# Nanobody changes at the surface of a DUF192 protein

Target, a DUF192 domain-containing protein from Chloroflexota: MLRKIEISVNYQPLENPILAIYCDTFFCRLRGFMFRHEISHDEGLLLVQNRDSKADSSIHMLAVFMDLAIVWIDSNFSVVDVVLAKSWHPAYFPSHPARYTLEIHPDRISDFKVGDKVSFNEI

Starting nanobody (VHH): QVQLQESGGGLVQAGGSLRLSCAASAALSDILVVGWYRQAPGKERAAAAAAAFSGETAAADSVKGRFTISRDNAKNTVYLQMNSLKPEDTAVYYCAAVLISRPGRVYWGQGTQVTVSS

Backbone model:
């Protein structure tokens, strides 16, 4: 059964919630949003690693048919990098080590900035 | 680490077909996704097709219906079948792979030239 979480930013719920799948298994992380052509504005995927790492939290966009906003979050729950990842672009990597990679609709990129504190609230 | 070796490029007339091969030094079961990219003169490298280890395949919109990616696990080889070729398909074609063990690292082949004459 897939765990879902709601994202809060700087200790406040977002006015328009993001509901993300908590993706902490190897195969969940491997699949990501490959072969998807669209993503809902409230939909997200939180890729969960065991530790802060640039390499482990890096992503590819092969076979991803839509752009994604990518938010990298460290083990202290601080946003360390935010990018717009373009469909089919080979790879993106955070500027600082991250444990969590949040993949969400491109229009949600403005909900996050470097230095924000985030919380994952189980639903 | 994986080494990728492309072959099968060449000169072909418009409307013709070519089949590109990408031989991988690793078993295809170790490759999360393998794809083909192409770079025309003066342009950025652009996607053509990809195949995931799950068996799922996809083609970029610009070549959908004309290009088909396939795999031969016994030979550790990925193919790009290119049909109904147009002069606009002239490019260096690169094989790219992402290993299951390194999902943010993309390995590239050296490229093979495809030239489509009118």
């Amino acid at each position: 059964m897939l765990r879902k979480i709601e994202i809060s930013v700087n200790y406040q719920p977002l006015e328009n919630p993001i509901l993300a799948i908590y993706c902490d298994t190897f195969f969940c992380r491997l699949r990501g949003f490959m072969f998807r052509h669209e993503i809902s504005h409230d939909e997200g995927l939180l890729l969960v690693q065991n530790r802060d790492s640039k390499a482990d939290s890096s992503i590819h966009m092969l076979a991803v048919f839509m752009d994604l906003a990518i938010v990298w979050i460290d083990s202290n729950f601080s946003v360390v990098d935010v990018v717009l990842a373009k469909s089919w672009h080979p790879a993106y990597f955070p500027s600082h080590p991250a444990r969590y990679t949040l993949e969400i609709h491109p229009d949600r990129i403005s909900d996050f900035k470097v230095g924000d504190k985030v919380s994952f609230n189980e639903i | 680490q994986v080494q990728l070796q492309e072959s099968g490029g060449g000169l072909v007339q418009a409307g013709g077909s070519l089949r590109l091969s990408c031989a991988a030094s690793a078993a295809l079961s170790d490759i999360l996704v393998v794809g083909w990219y192409r770079q025309a003169p003066g342009k950025e490298r652009a996607a053509a097709a990809a195949a995931a280890f799950s068996g799922e395949t996809a083609a970029a919109d610009s070549v959908k219906g004309r290009f088909t990616i396939s795999r031969d696990n016994a030979k550790n080889t990925v193919y790009l079948q290119m049909n109904s070729l147009k002069p606009e398909d002239t490019a260096v074609y690169y094989c790219a792979a992402v290993l299951i063990s390194r999902p943010g690292r993309v390995y590239w082949g050296q490229g093979t030239q495809v030239t489509v004459s009118s």

The target site combines helical residues, including Phe26, Leu30 and Arg31, with loops bearing Phe35, His60, Leu62, Trp88 and Pro90. It is largely hydrophobic. The binder meets it with all three CDRs and part of its framework, where Tyr37 hydrogen-bonds to the backbone of target Trp88.

All structures and binding outcomes here are computed, and none is measured experimentally. Numbering is sequential along each chain. Each step changes the binder and is compared with the incumbent, the best design so far.

## Step 1: Ala52→Gln/Val106→Phe

Ala52 in CDR2 touches target Phe35, and Val106 in CDR3 touches target Pro90. Binding-wise, the variant is predicted to be severely impaired. No reliable pose emerges, so there are no contacts to explain why. The starting design stays.

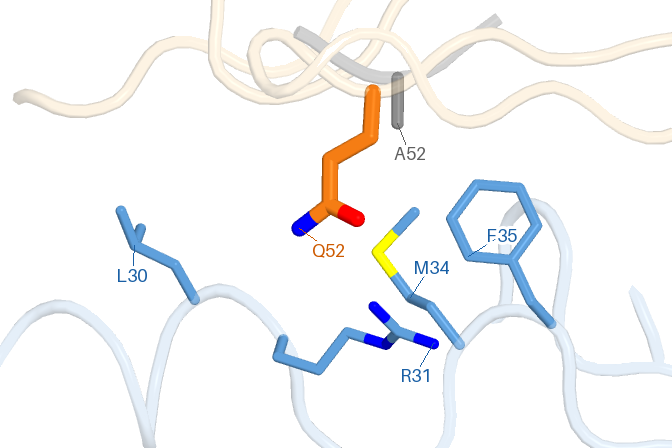
Ala52→Gln near target Leu30, Arg31, Met34 and Phe35, with the old side chain gray, the new one orange and the target blue. Dashes in these pictures mark polar contacts in a single prediction; the text goes by what most predictions agree on, which may be fewer bonds.

## Step 2: Leu32→Asn/Val98→Phe

Leu32 in CDR1 rests on target Leu30, and Val98 in CDR3 on target His60 and Leu62. The predicted binding outlook is strongly positive, and both changes are kept.

Asn32 still meets Leu30, while Phe98 concentrates on His60. Binder Val33, Ala50 and Ala52 newly reach target His60, Leu62 and Met34, respectively. The pair may seat the whole binder more snugly, though neither change can be credited alone.

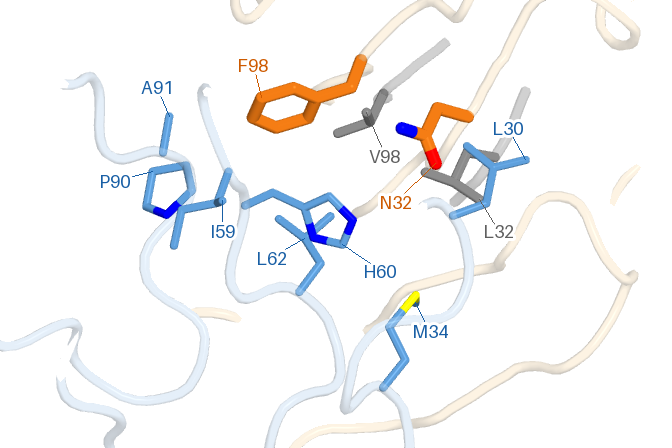
Val98→Phe and Leu32→Asn with target Leu30, His60 and Leu62.

## Step 3: Ala52→Gln/Ile100→Val/Arg102→Gly/Gly104→Glu

Ala52 touches target Met34 and Phe35. In CDR3, Ile100 touches target Phe26, Arg102 has no lasting partner, and Gly104 makes a backbone hydrogen bond with target Ala55. Computed affinity increases, and all four changes carry forward.

Gln52 keeps the packing and hydrogen-bonds to the backbone of target Leu30, as Asn32 now does too. Val100 covers both Phe26 and Leu30. Gly102 grazes Ala55, Glu104 lets go, and binder Arg105 takes over the bond to Ala55. Amides anchored to the target backbone plausibly help, although Gln52 also featured in step 1, so context matters.

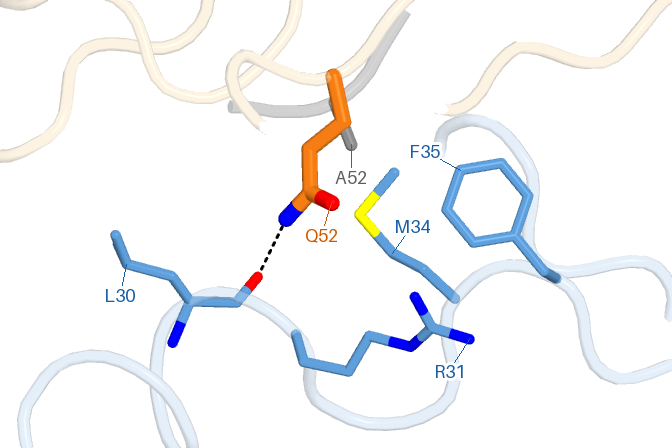
Ala52→Gln beside target Leu30, Arg31, Met34 and Phe35.

## Step 4: Ala50→Gly/Val100→Pro

Ala50 in CDR2 sits against target Leu62 and Trp88, and Val100 against target Phe26 and Leu30. Binding is predicted to be badly impaired, so the incumbent stands.

Gly50 only skims its partners, Pro100 loses Leu30, and Asn32 drops its hydrogen bond. Removing a methyl group and constraining CDR3 probably loosen two hydrophobic patches.

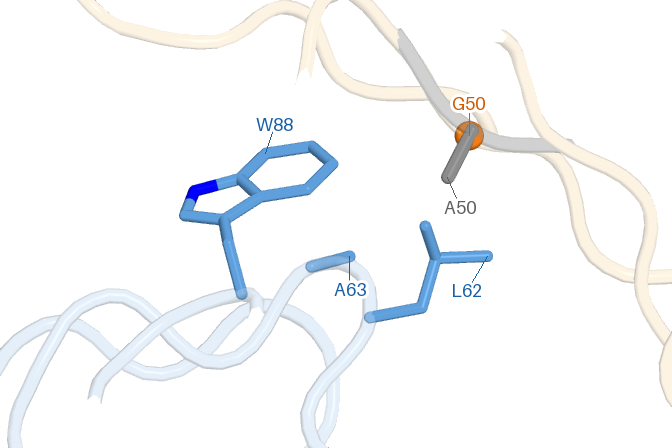
Ala50→Gly beside target Leu62, Ala63 and Trp88.

## Step 5: Phe53→Leu/Phe98→Tyr/Gly102→Asn/Arg105→His

Phe53 in CDR2 covers target Phe27 and Leu30, and Phe98 now lies against target Ser58, Ile59, His60 and Ala91. Gly102 grazes target Ala55, to which Arg105 hydrogen-bonds. The modelled outlook is strongly negative, and nothing is kept.

Leu53, Asn102 and His105 find no stable partners. Tyr98 retains His60, reaches target Leu62 and bonds to the backbone of target Pro90, apparently too little to offset the losses.

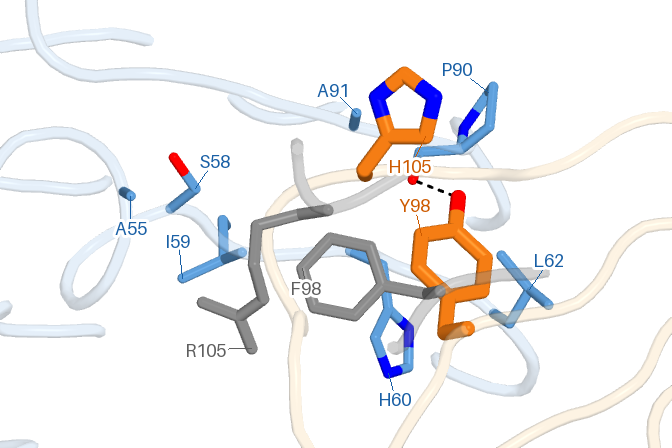
Phe98→Tyr and Arg105→His with target Ala55, His60, Leu62 and Pro90.

## Step 6: Phe98→Leu/Arg105→Asn

Phe98 spans target Ser58 to His60 plus Ala91, while Arg105 holds target Ala55. Expected affinity decreases, and the incumbent remains.

Leu98 reaches only target His60 and Leu62, and Asn105 just brushes target Phe93. Binder Pro103 and Glu104 pick up contacts, but Asn32 loses its bond. The smaller side chains seem unable to span the same surface.

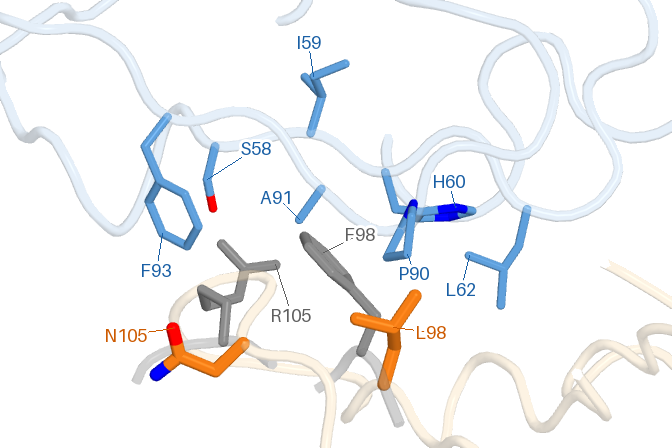
Phe98→Leu and Arg105→Asn with target Ser58, His60, Leu62 and Phe93.

## Step 7: Glu56→Val/Val100→Gln

Glu56 in CDR2 forms a salt bridge with target Arg31 and touches target Phe35. Val100 meets target Phe26 and Leu30. Predicted binding is greatly impaired, and the pair is dropped.

The complex has no dependable pose. Valine cannot pair with arginine, and glutamine brings a polar group to a greasy patch, so either could be responsible.

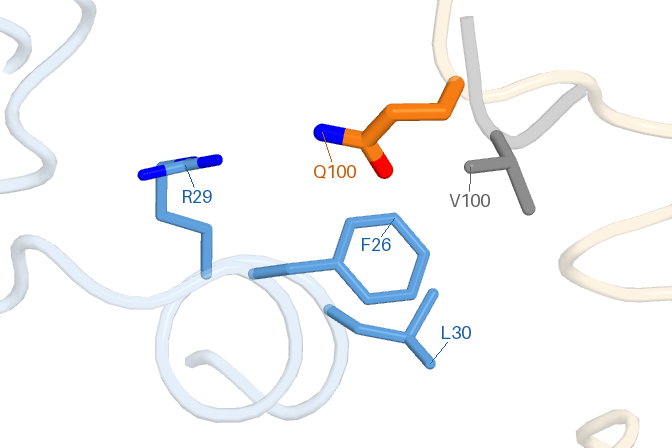
Val100→Gln near target Phe26, Arg29 and Leu30.

## Step 8: Ala59→Leu/Val106→Tyr

Ala59 in CDR2 lightly touches target Phe65 and Trp88, and Val106 now only skims target Ala91 and Phe93. The predicted outlook is about neutral, leaving the incumbent in place.

Leu59 stays peripheral, while Tyr106 settles against Ala91 and Phe93. Both positions appear to have room for bulk, but the added contact brings no clear benefit.

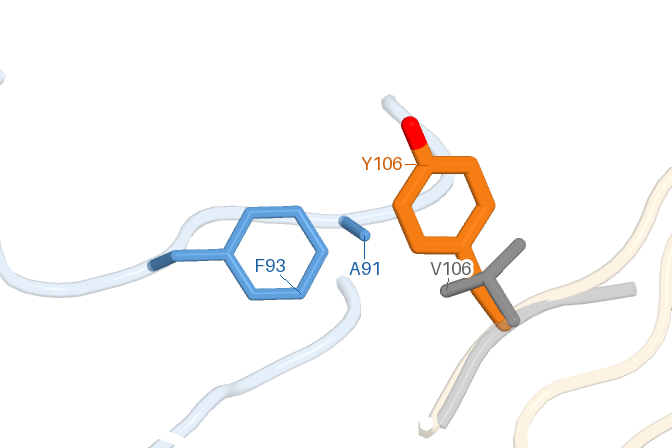
Val106→Tyr beside target Ala91 and Phe93.

## Step 9: Phe53→Asn/Glu56→Asp/Thr57→Tyr/Ala58→Phe

In CDR2, Phe53 covers target Phe27 and Leu30, Glu56 pairs with target Arg31, Thr57 grazes target Phe35, and Ala58 nestles among target Phe35, Phe65 and Trp88. Computed affinity falls sharply, and the changes are discarded.

No trustworthy pose results. A lost ring, a shorter acid and crowding at position 58 are all possible causes.

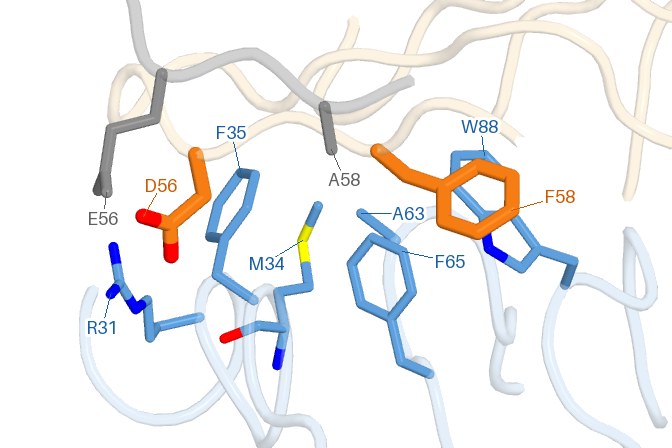
Ala58→Phe and Glu56→Asp laid onto the incumbent's pose, with target Arg31, Phe35, Phe65 and Trp88.

## Step 10: Val33→His/Pro103→Leu

Val33 in CDR1 contacts target Met34, His60 and Leu62, and Pro103 in CDR3 brushes target Ala55. The variant is modelled as severely impaired and is set aside.

His33 keeps those partners and adds target Leu30, while Leu103 has no persistent contact. Both Asn32 and Gln52 lose their bonds to Leu30, suggesting that the larger ring or the altered loop displaces them.

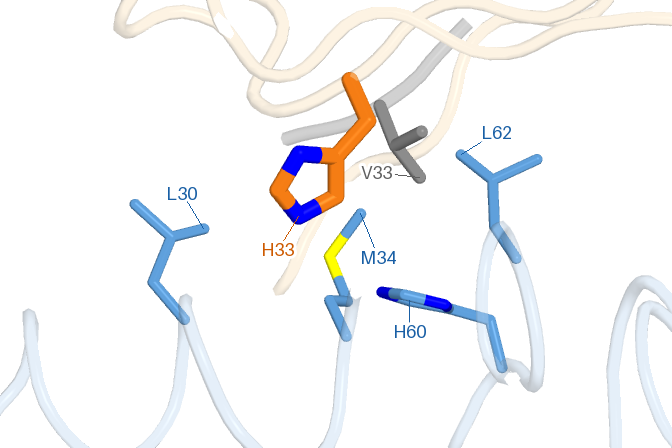
Val33→His among target Leu30, Met34, His60 and Leu62.

## Step 11: Glu56→Tyr/Val100→Glu

Glu56 pairs with target Arg31, and Val100 rests on target Phe26 and Leu30. The computed outlook is strongly negative, so the incumbent continues.

Tyr56 touches target Phe35 but forfeits the salt bridge. Glu100 forms another with target Arg29, yet leaves Leu30, and Asn32 loses its bond. The new charge pair apparently cannot replace the original arrangement.

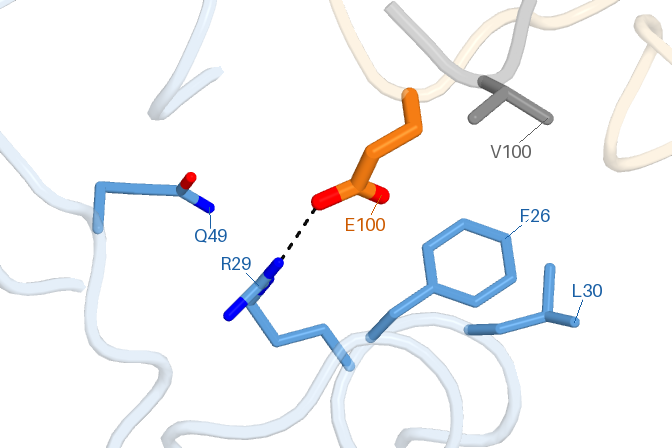
Val100→Glu with target Phe26, Arg29 and Leu30.

## Step 12: Asn32→Gly/Ala50→Arg/Phe53→Ser/Phe98→Val

Asn32 and Phe53 engage target Leu30, Ala50 faces target Leu62 and Trp88, and Phe98 lies along target Ser58 to His60. Predicted affinity drops steeply, and none is retained.

The pose is too uncertain to read. Three contacting side chains shrink while a long, charged one enters a hydrophobic spot, leaving several possible causes.

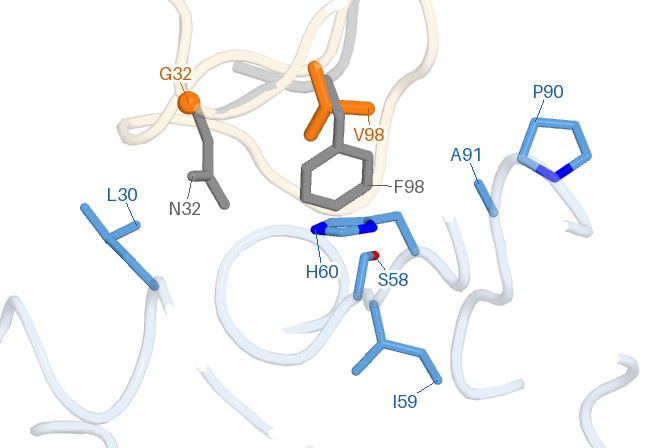
Phe98→Val and Asn32→Gly laid onto the incumbent's pose, with target Leu30, Ser58, Ile59 and His60.

## Step 13: Ala50→Leu/Ala58→Ser

Both alanines touch target Trp88, with Ala50 also meeting target Leu62, and Ala58 target Phe35 and Phe65. Binding is expected to be heavily impaired, and the alanines stay.

No convincing pose forms. Leucine may be too large for the gap, or serine's hydroxyl ill suited to aromatic surroundings.

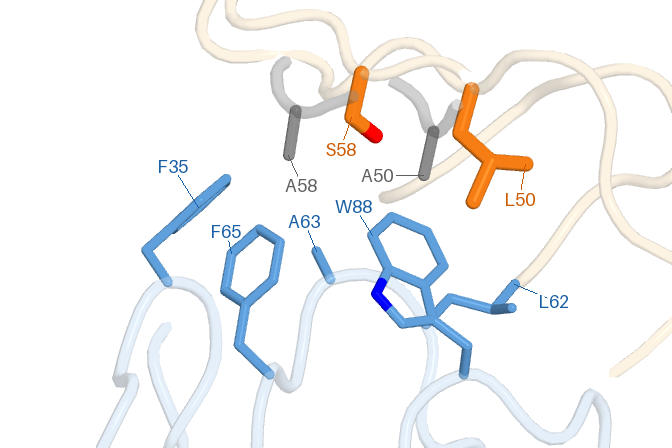
Ala50→Leu and Ala58→Ser with target Phe35, Leu62, Phe65 and Trp88.

## Step 14: Val34→Ile/Ala50→Val/Pro103→Ala/Arg105→His

Val34 in CDR1 skims target Leu62, and Ala50 sits against that residue and target Trp88. Pro103 grazes target Ala55, where Arg105 bonds. The predicted outlook is very negative, and the incumbent holds.

The pose is unresolved. Every substitution at position 50 has accompanied a large predicted loss, suggesting a tight fit for alanine, though none is tested alone.

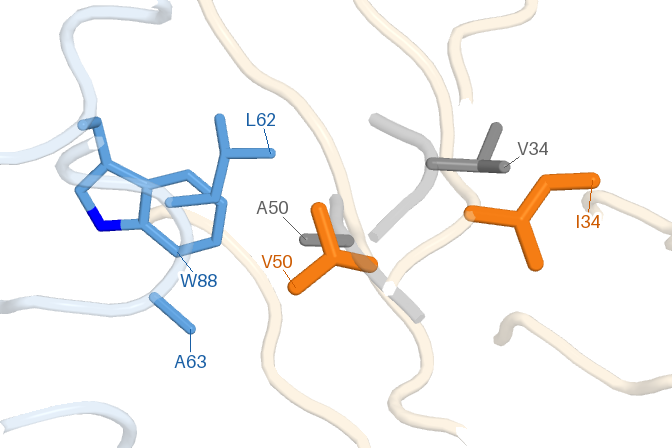
Ala50→Val and Val34→Ile near target Leu62, Ala63 and Trp88.

## Step 15: Val34→Met/Val106→Phe

Val34 lightly contacts target Leu62, and Val106 target Ala91 and Phe93. Modelled affinity increases, and this variant becomes the incumbent.

Binder Met34 remains marginal at the interface, while Phe106 lies against target Pro90 and Ala91. An aromatic face against proline is a plausible gain, but Met34 could act indirectly. With Tyr106 in a neutral variant and Phe106 also in step 1, a ring here is no guarantee.

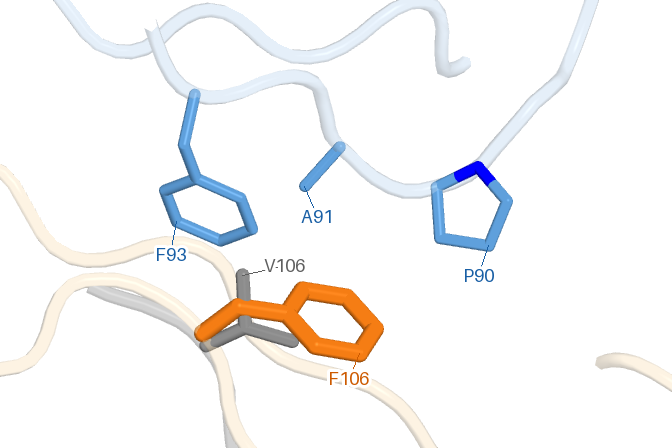
Val106→Phe beside target Pro90, Ala91 and Phe93.

## Step 16: Asn32→Trp/Thr57→Tyr

Asn32 touches target Leu30 and bonds to its backbone, and Thr57 brushes target Phe35. Binding is predicted to be impaired, so neither change is adopted.

Trp32 preserves the bond and adds target Arg29, while Tyr57 stays peripheral. However, binder Val100 loses Leu30 and binder Ala58 loses target Trp88. The added bulk may nudge these neighbours away.

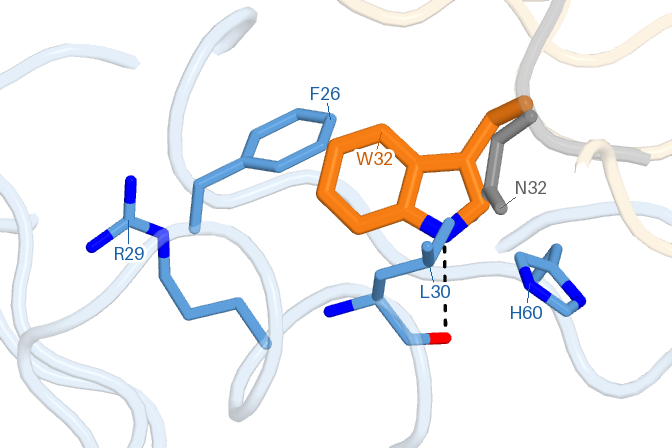
Asn32→Trp with target Phe26, Arg29 and Leu30.

## Step 17: Gln52→Arg/Phe98→Gly/Gly102→Arg/Arg105→Ile

Gln52 bonds to target Leu30, and Phe98 covers target Ser58 to His60. Gly102 grazes target Ala55, while Arg105 bonds to the backbone there and at target Asp56. The computed outlook is strongly negative, and the incumbent stays.

No credible pose remains. Likely costs include removing the ring at 98, losing Arg105's bonds and placing a positive charge near target Arg31.

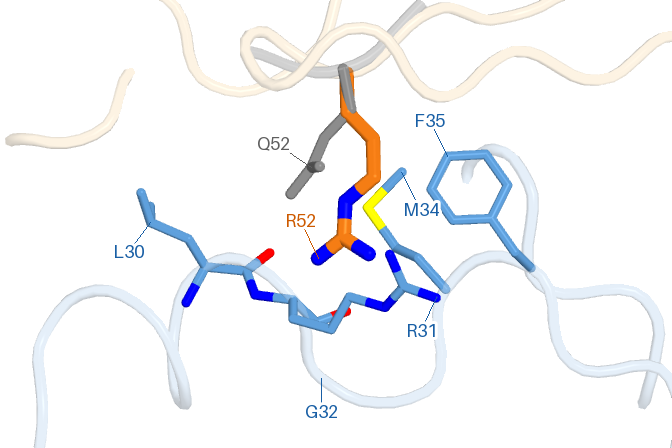
Gln52→Arg laid onto the incumbent's pose, with target Leu30, Arg31, Met34 and Phe35.

## The resulting design

The best design is that of step 15, which includes the changes from steps 2 and 3. It is predicted to bind far better than the start, with a confidently modelled interface.

Final sequence: QVQLQESGGGLVQAGGSLRLSCAASAALSDINVMGWYRQAPGKERAAAAAAQFSGETAAADSVKGRFTISRDNAKNTVYLQMNSLKPEDTAVYYCAAFLVSGPERFYWGQGTQVTVSS

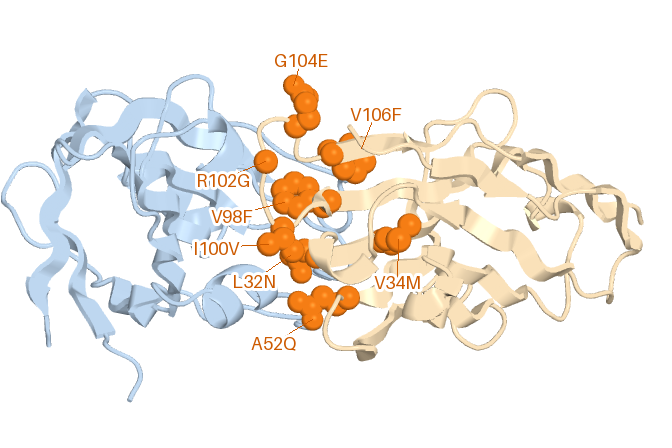
The final complex, with the target pale blue, the binder pale orange and side chains that differ from the start as orange spheres.

## What this target wants

Around the target's Phe26–Phe35 stretch, the predictions favor binder amides at 32 and 52 that bond to the Leu30 backbone. Phe53 and a compact hydrophobe at 100 cover the nearby nonpolar side chains, and Glu56 pairs with target Arg31.

Against target Leu62 and Trp88, they favor small nonpolar residues: Val33, Ala50 and Ala58. In CDR3, they favor Phe98 along target His60, Arg105 reaching the backbone of target Ala55 and Asp56, and Phe106 against target Pro90. Framework Tyr37, Ala47 and Trp108 contribute contacts but are never varied.

The predictions argue against resizing position 50, adding bulk at 32 or 33, putting polar residues at 58 or 100, and giving up Phe53, Glu56, Phe98 or Arg105. Because every step combines changes, these preferences are inferences, and they are best supported as a set.